# Reshaping a minibinder against an ascidian glycolipid transfer protein domain

The binder covers a mostly helical surface of a glycolipid transfer protein domain-containing protein from Ascidiacea, where a stretch of aromatic and aliphatic side chains adjoins a charged patch. All structures here are models, and computation, not experiment, decides whether a change strengthens, weakens or preserves binding.

Target sequence: MDRYLSAWDELIRFLNSMGKAFTFVSSDVVEKVGILREFRKSSNSEHYETVEKMIKFEKENNLINRQQAPSKTVTAYGSRTLLRLHRALKFLLILIGKLAHNEDEGKVSLMGYNAYHSSPMSKYHPWIVQKAVGLAVYMLPDRSTFIKKMCQDLTEQQIADTMGVCSESMDAVYEFTNALYSKYDVMEIP

Starting minibinder, 63 residues: MSEEDEEEYEEEFDKLIKKIKKKPSKKLLSKFAKMVKKLSDEDEDIDDFVSGLIELLYYLLKK

Computed backbone of the complex, before any changes:
């Protein structure tokens, strides 16, 4: 668990350095990482040592689909919270890959649209949020303007180093986590 | 809410999106933001996402 959360801290730092275009994802990620750290500090901390231990504990105690929030400040239990991070990670990996390889004819609006709808995030959002994302990606600047803002906040070497480490490490983290959620049949929770 | 009421809200929202795409303005984005927050307000899981998305829209308006 602690290594998983530390990997997100590095990704959050990278997202924040890319300017305001990723604020809508980085703010959500920070909140959810905070929730998981609260469980790591709780009286149940031993059950949150690993992602697998957490899923087993919460499944055995019927916490995964519980409607009642754990507290006023914690809106969901750990397995549900981490699954939302997992879905957001897939979106980010797809989008970063498209930007790096100049996919979708170099059209950043199309990259954003396709990354959102190719990831599992979109199908768990209400219709009005999906339409709002559609407007936001439509308003994105052209690739040269988008890259200029990204390079202005980061050097080419910082981008290459972060993307290389994040791409390989986070792909492995994604596949491992995805296999755990599939193994315990908890992938499709809202 | 009835199926007819949902279709009416969707149509109104689509018209607002078309207006914003044709000529974006702070006033239109403020109306858009109010509708998004109102129609998604009972889902605490997406509150931070929606707030961040609205901030992004205002940022993009300046560009």
């Amino acid at each position: 668990m602690d290594r998983y959360l530390s990997a997100w801290d590095e990704l959050i730092r990278f997202l924040n350095s890319m300017g305001k275009a990723f604020t809508f994802v980085s703010s959500d990620v920070v909140e959810k990482v905070g929730i998981l750290r609260e469980f790591r500090k709780s009286s149940n901390s031993e059950h949150y040592e690993t992602v697998e231990k957490m899923i087993k504990f919460e499944k055995e105690n019927n916490l995964i689909n519980r409607q009642q929030a754990p507290s006023k400040t914690v809106t969901a239990y750990g397995s549900r919270t981490l699954l939302r991070l997992h879905r957001a990670l897939k979106f980010l990996l797809i989008l970063i890959g498209k930007l790096a390889h100049n996919e979708d004819e170099g059209k950043v609006s199309l990259m954003g649209y396709n990354a959102y709808h190719s990831s599992p995030m979109s199908k768990y959002h209400p219709w009005i949020v999906q339409k709002a994302v559609g407007l936001a990606v439509y308003m994105l600047p052209d690739r040269s303007t988008f890259i200029k803002k990204m390079c202005q906040d980061l050097t080419e070497q910082q981008i290459a180093d972060t993307m290389g480490v994040c791409s390989e490490s986070m792909d492995a983290v994604y596949e491992f986590t995805n296999a755990l959620y599939s193994k315990y049949d908890v992938m499709e929770i809202p | 809410m009835s199926e007819e009421d949902e279709e009416e809200y969707e149509e109104e929202f689509d018209k607002l999106i078309k207006k914003i795409k044709k000529k974006p303005s702070k006033k239109l984005l403020s109306k858009f933001a109010k509708m998004v927050k109102k129609l998604s307000d009972e889902d605490e899981d997406i509150d931070d996402f929606v707030s961040g998305l609205i901030e992004l829209l205002y940022y993009l308006l300046k560009k």

Binder helices 1 and 2 lie along target W127, I128, K131 and L135, while helix 3 reaches target F24, V133 and M139. The loop before helix 3 meets target K32 and R84. Each candidate is built on the current lead, initially this starting design, and compared with it.

## V36N/F49L

This pair brings a large predicted loss. In the lead, binder V36 touches target I128, and F49 on helix 3 nestles among target F24, M121, H125, V129 and V133. The candidate cannot be docked reliably, so its contacts are unknown. A polar asparagine and a smaller leucine could each weaken this nonpolar packing.

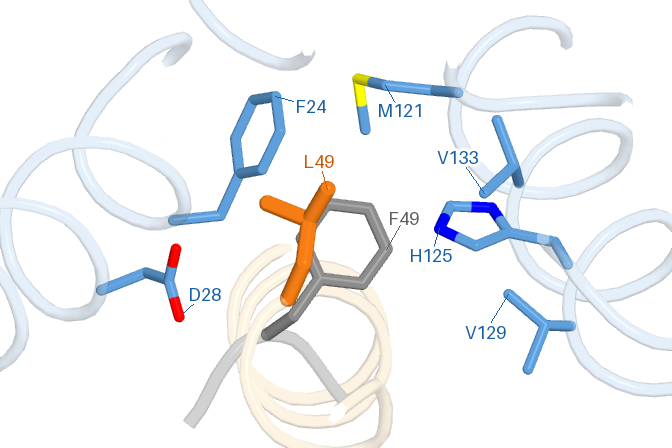
F49L near target F24, M121, H125, V129 and V133, with the old side chain gray, the new one orange and target residues blue. Throughout, dashed lines are the polar contacts of just the one model drawn; the text follows the consensus of the predictions, so the two can differ.

## F13M/G52H

The candidate is superior by the score and becomes the current lead. On helix 1, M13 keeps the phenylalanine's contacts with target I128 and K131 but lets go of W127. On helix 3, glycine only grazed target F24, whereas H52 rests against target S27 and D28. Binder D43 also gains a salt bridge to target R84. Covering more polar surface may help, though neither substitution is tested alone.

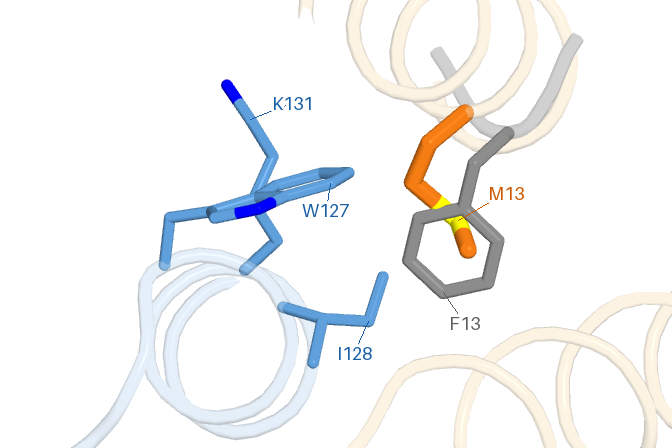
F13M beside target W127, I128 and K131.

## K34E/D43L

A predicted loss follows these two substitutions. Position 34 on helix 2 has no lasting target contact with either charge. In the loop, L43 trades the salt bridge to target R84 for packing on target P126, and binder H52 slips off target D28. The cost could lie in these shifts or in the charge reversal.

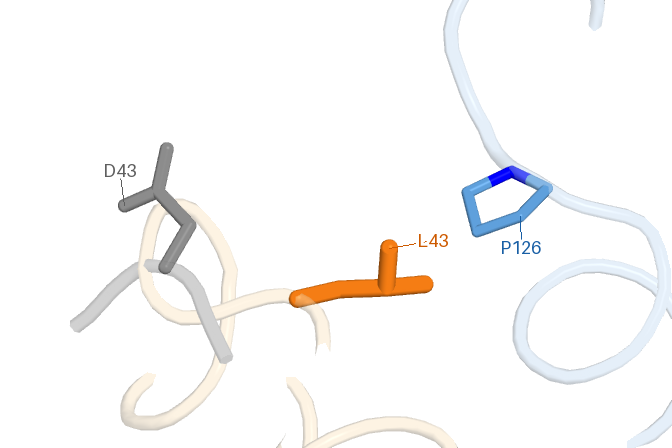
D43L near target P126, with the old binder laid onto the new pose.

## Y9E/I46E/L56F

By the score, this candidate is inferior. On helix 3, F56 retains the leucine's contacts with target A21 and F24 and adds A136 and L140. E9 still touches target W127, but without the tyrosine ring, and E46 puts a charge where isoleucine skimmed target Y124, H125, P126 and V129. The two glutamates may suit these largely nonpolar surroundings poorly.

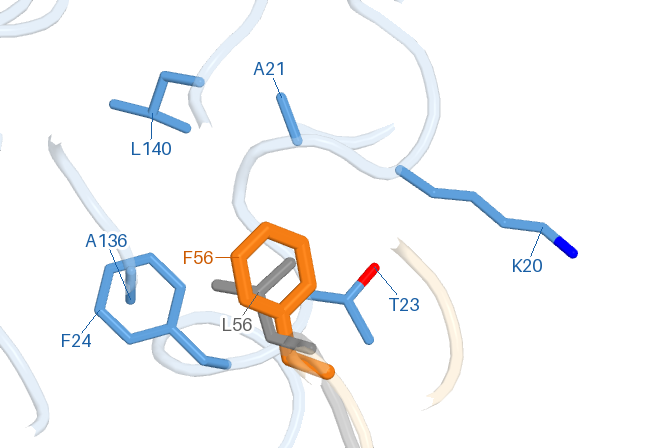
L56F among target A21, F24, A136 and L140.

## E10V/D45Y/F49L

The predicted loss here is large, and no dependable complex emerges. The substitutions remove the salt bridges from binder E10 to target K131 and from binder D45 to target K32 and R84, along with the ring at 49. Both F49L candidates lack a reliable pose, which casts suspicion on that substitution without isolating it.

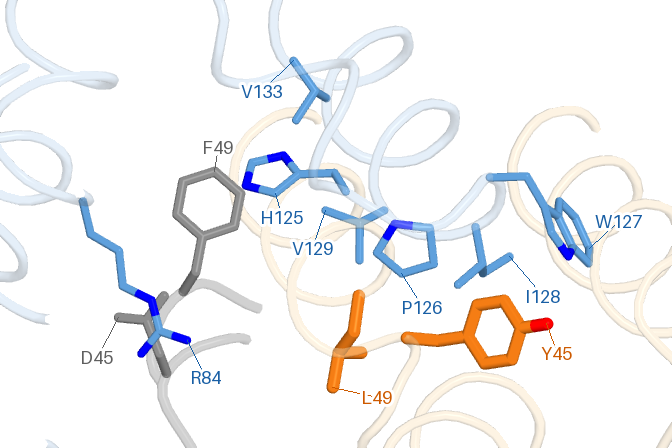
D45Y/F49L near target R84, H125, V129 and V133, with the variant laid onto the earlier design's pose.

## S40A/L56Y

This combination is inferior to the current lead by the score. Alanine at 40 on helix 2 merely brushes target I128 and V129, as serine does. Y56 keeps the packing on target A21 and F24 and adds a hydrogen bond to the A21 backbone. These contacts do not explain the loss.

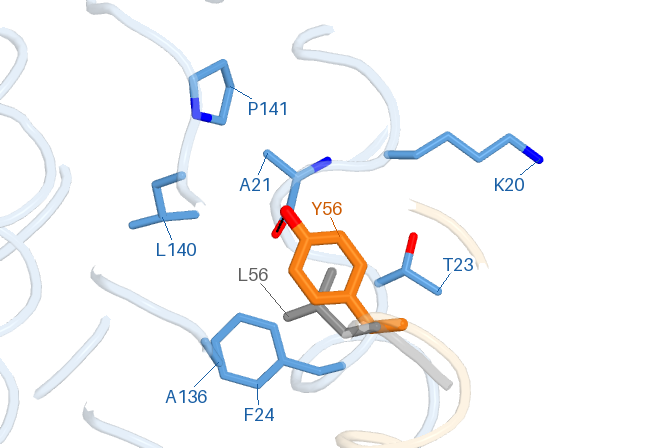
L56Y beside target A21, F24 and A136.

## E6D/L60M

The result is a predicted loss. On helix 1, E6 packs against target W127 and hydrogen-bonds to it, while aspartate, one carbon shorter, scarcely reaches it. M60 on helix 3 keeps the leucine's contacts with target M139 and L140. The shortened reach at 6 is the more visible defect.

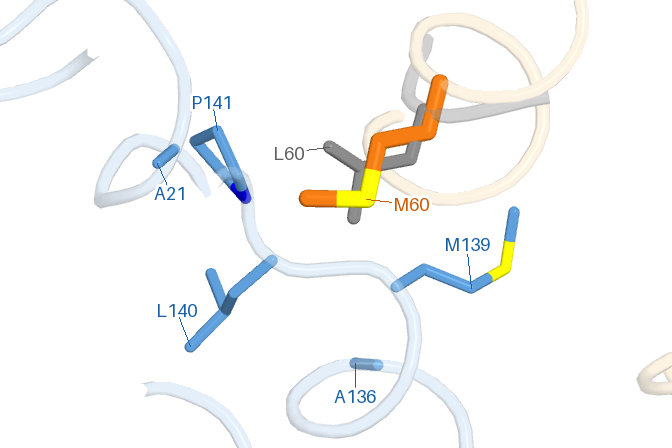
L60M beside target M139 and L140.

## Y9F/L56V/L60V

The score finds this candidate far inferior. F9 still packs on target W127, and V56 adds target T23 to A21 and F24, but V60 holds only target M139, losing L140. Valine is shorter than leucine and branches close to the backbone, so two of them may both loosen the packing and destabilize helix 3.

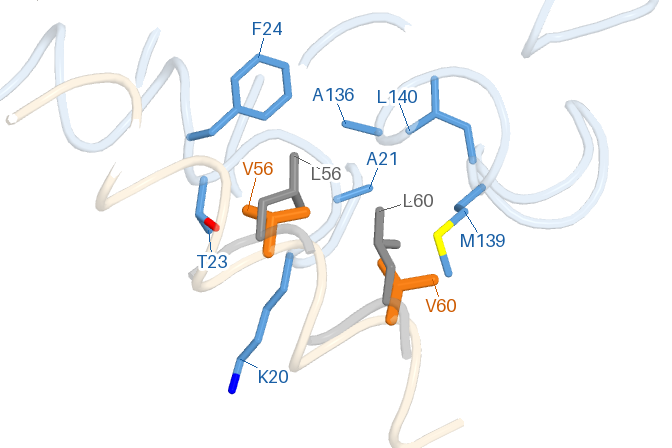
L56V/L60V near target A21, T23, F24, M139 and L140.

## L57I/L60Q

Together these give a large predicted loss. On helix 3, I57 adds target M139 to the leucine's partners, L135 and A136. Q60 loses target L140 and sets a polar amide against M139, plausibly a poor match for that oily surface. The salt bridge from binder D43 to target R84 also disappears.

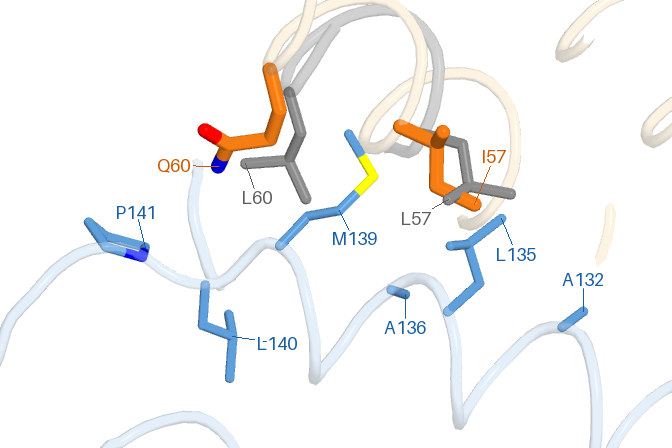
L57I/L60Q near target L135, A136, M139 and L140.

## L39A/S40E/E55M

Again the current lead is superior by the score. Shrinking L39 on helix 2 preserves contact with target I128 but gives up W127. E40 remains at the fringe, and M55 loses the glutamate's contact with target F24. Thinner coverage of these two target rings is a likely contributor.

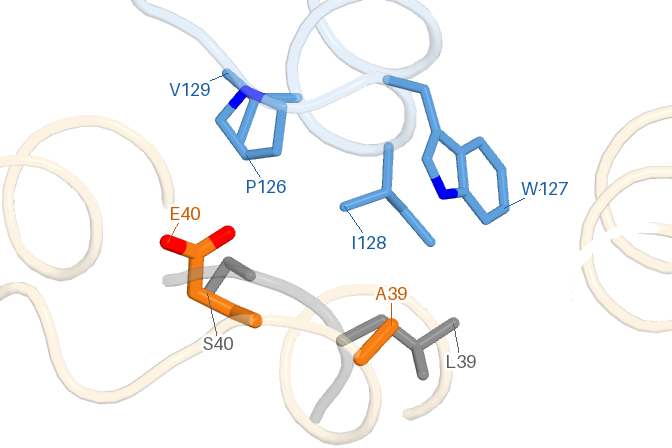
L39A/S40E near target P126, W127, I128 and V129.

## I20Y/K21R

This candidate suffers a large predicted loss. In the lead, helix 1 residues I20 and K21 rest on target L135 and Y138, respectively. The bulkier replacements may not fit, but without a trustworthy pose that remains a guess.

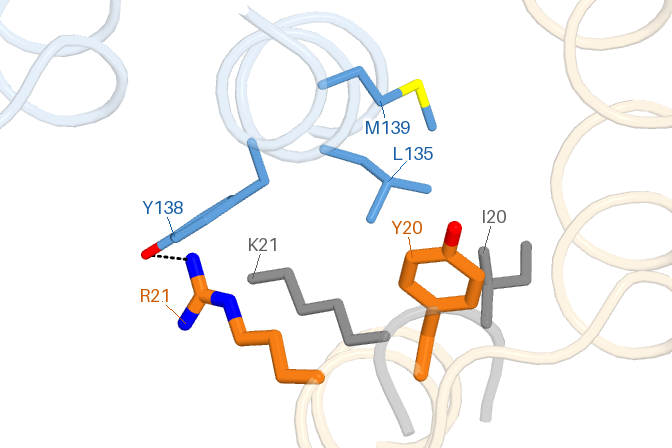
I20Y/K21R near target L135, Y138 and M139.

## E10K/D43L/L56Y

These three deliver a predicted gain and are carried into the current lead. K10 gives up the salt bridge to target K131 but still packs on it and on W127. L43 again exchanges target R84 for P126. Y56 hydrogen-bonds to the backbone of target A21 and extends the leucine's packing to T23 and A136. In the loop, binder D45 gains a salt bridge to target R80, and D47 takes over the one to K32.

D43L and L56Y each appeared earlier in inferior candidates, so their value may depend on their companions. E10K is new, but the gain belongs to the combination.

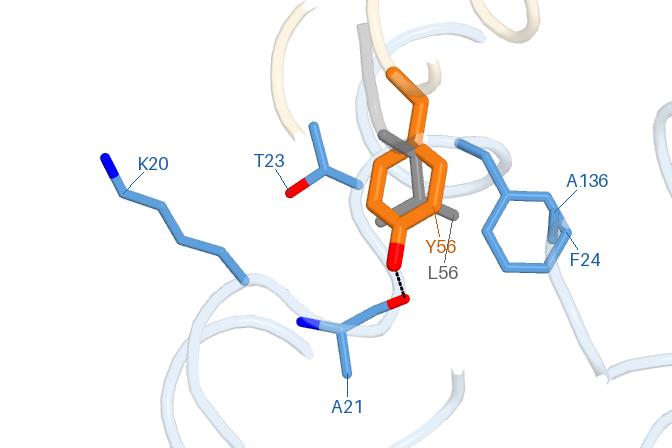
L56Y against target A21, T23, F24 and A136.

## E6M/L43W

The new pair is far inferior by the score. W43 touches target I128 as well as the leucine's partner, P126, so its contacts show no obvious fault, although its bulk may strain the loop. M6 packs on target W127 but cannot keep the glutamate's hydrogen bond, which D6 also lacked.

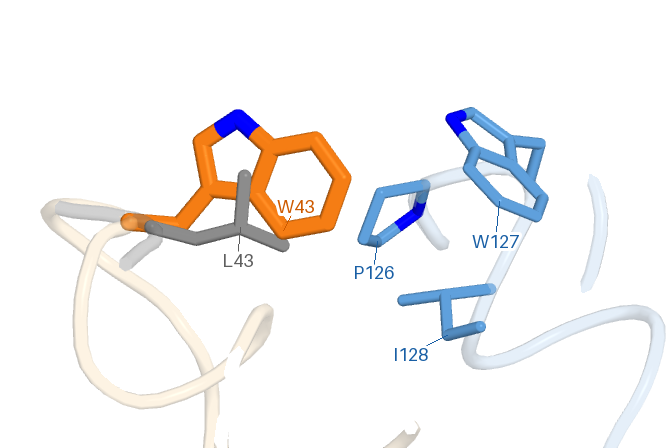
L43W beside target P126, W127 and I128.

## K21V/F49M

A predicted loss accompanies these substitutions. V21 touches target Y138, as lysine does. In the current lead, F49 meets target F24, V25, D28, M121, H125, V129 and V133; methionine retains only D28 and M121. Binder D47 also loses its salt bridge to target R84. A flexible chain seems a poor stand-in for the broad ring.

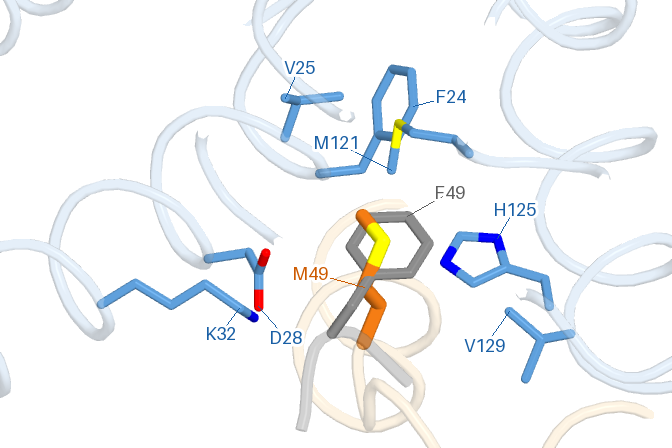
F49M among target F24, V25, D28, M121, H125 and V129.

## K21N/D47H

The score places this candidate far below the current lead, with no credible pose to inspect. Loop residue D47 bridges target K32 and R84 despite lying near the acidic target D28, and histidine removes the negative charge those bridges need. Asparagine also shortens the chain that lies on target Y138. Either change could matter.

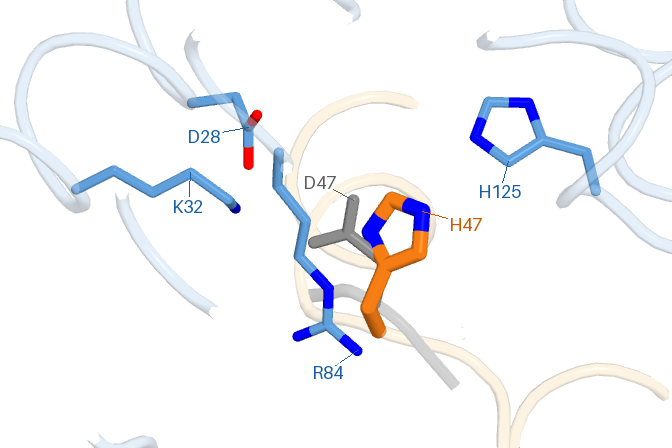
D47H near target D28, K32, R84 and H125.

## E44P/L57F

This pair yields a predicted gain and becomes the current lead. L57 has no persistent target contact in the preceding lead, whereas F57 packs on target A132, L135 and A136, whose small alanines plausibly leave room for a ring. Binder H52 gains a hydrogen bond to the backbone of target D28. Neither E44 nor P44 holds a target contact, but proline may stiffen the loop, so the credit cannot be divided.

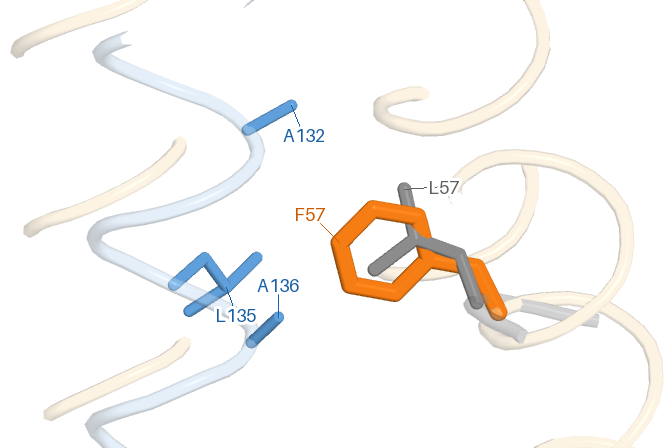
L57F against target A132, L135 and A136.

## The resulting design

The best design carries E10K/F13M/D43L/E44P/G52H/L56Y/L57F. It is far superior to the start by the score, and its interface is predicted with confidence.

Final sequence: MSEEDEEEYKEEMDKLIKKIKKKPSKKLLSKFAKMVKKLSDELPDIDDFVSHLIEYFYYLLKK

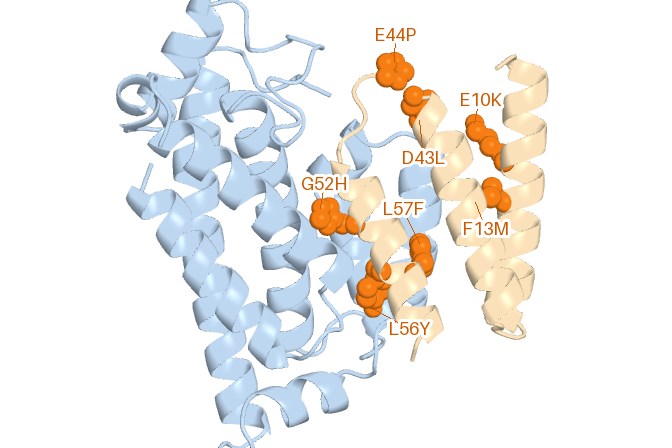
The final complex, with the target pale blue, the binder pale orange and side chains that differ from the start as orange spheres.

## What this target wants from a binder

The predictions favor broad nonpolar packing from helix 3, though every lesson rests on combined substitutions. Phenylalanine at binder position 49 fills the site around target F24, M121 and V133, with L53 alongside. Aromatic Y56 and F57 cover the surface around target F24, A132 and A136, and histidine at 52 supplies hydrogen bonds to target S27, D28 and E31.

Around target W127 and I128, the favored design uses glutamate at binder 6 for its hydrogen bond, with Y9, K10, M13, V36 and L39 for packing. Binder D14 pairs with target K131, I20 and F32 cover target L135, and K21 lies on target Y138. In the loop, L43 rests on target P126, while acidic D45 and D47 complement target K32, R80 and R84.

The models argue against shrinking binder F49 or L39, stripping the loop's charges at 45 and 47, or putting short or polar residues at 60. Every candidate that replaces E6, K21 or L60 is a predicted loss. An added contact is not enough in itself, since several inferior candidates make new ones.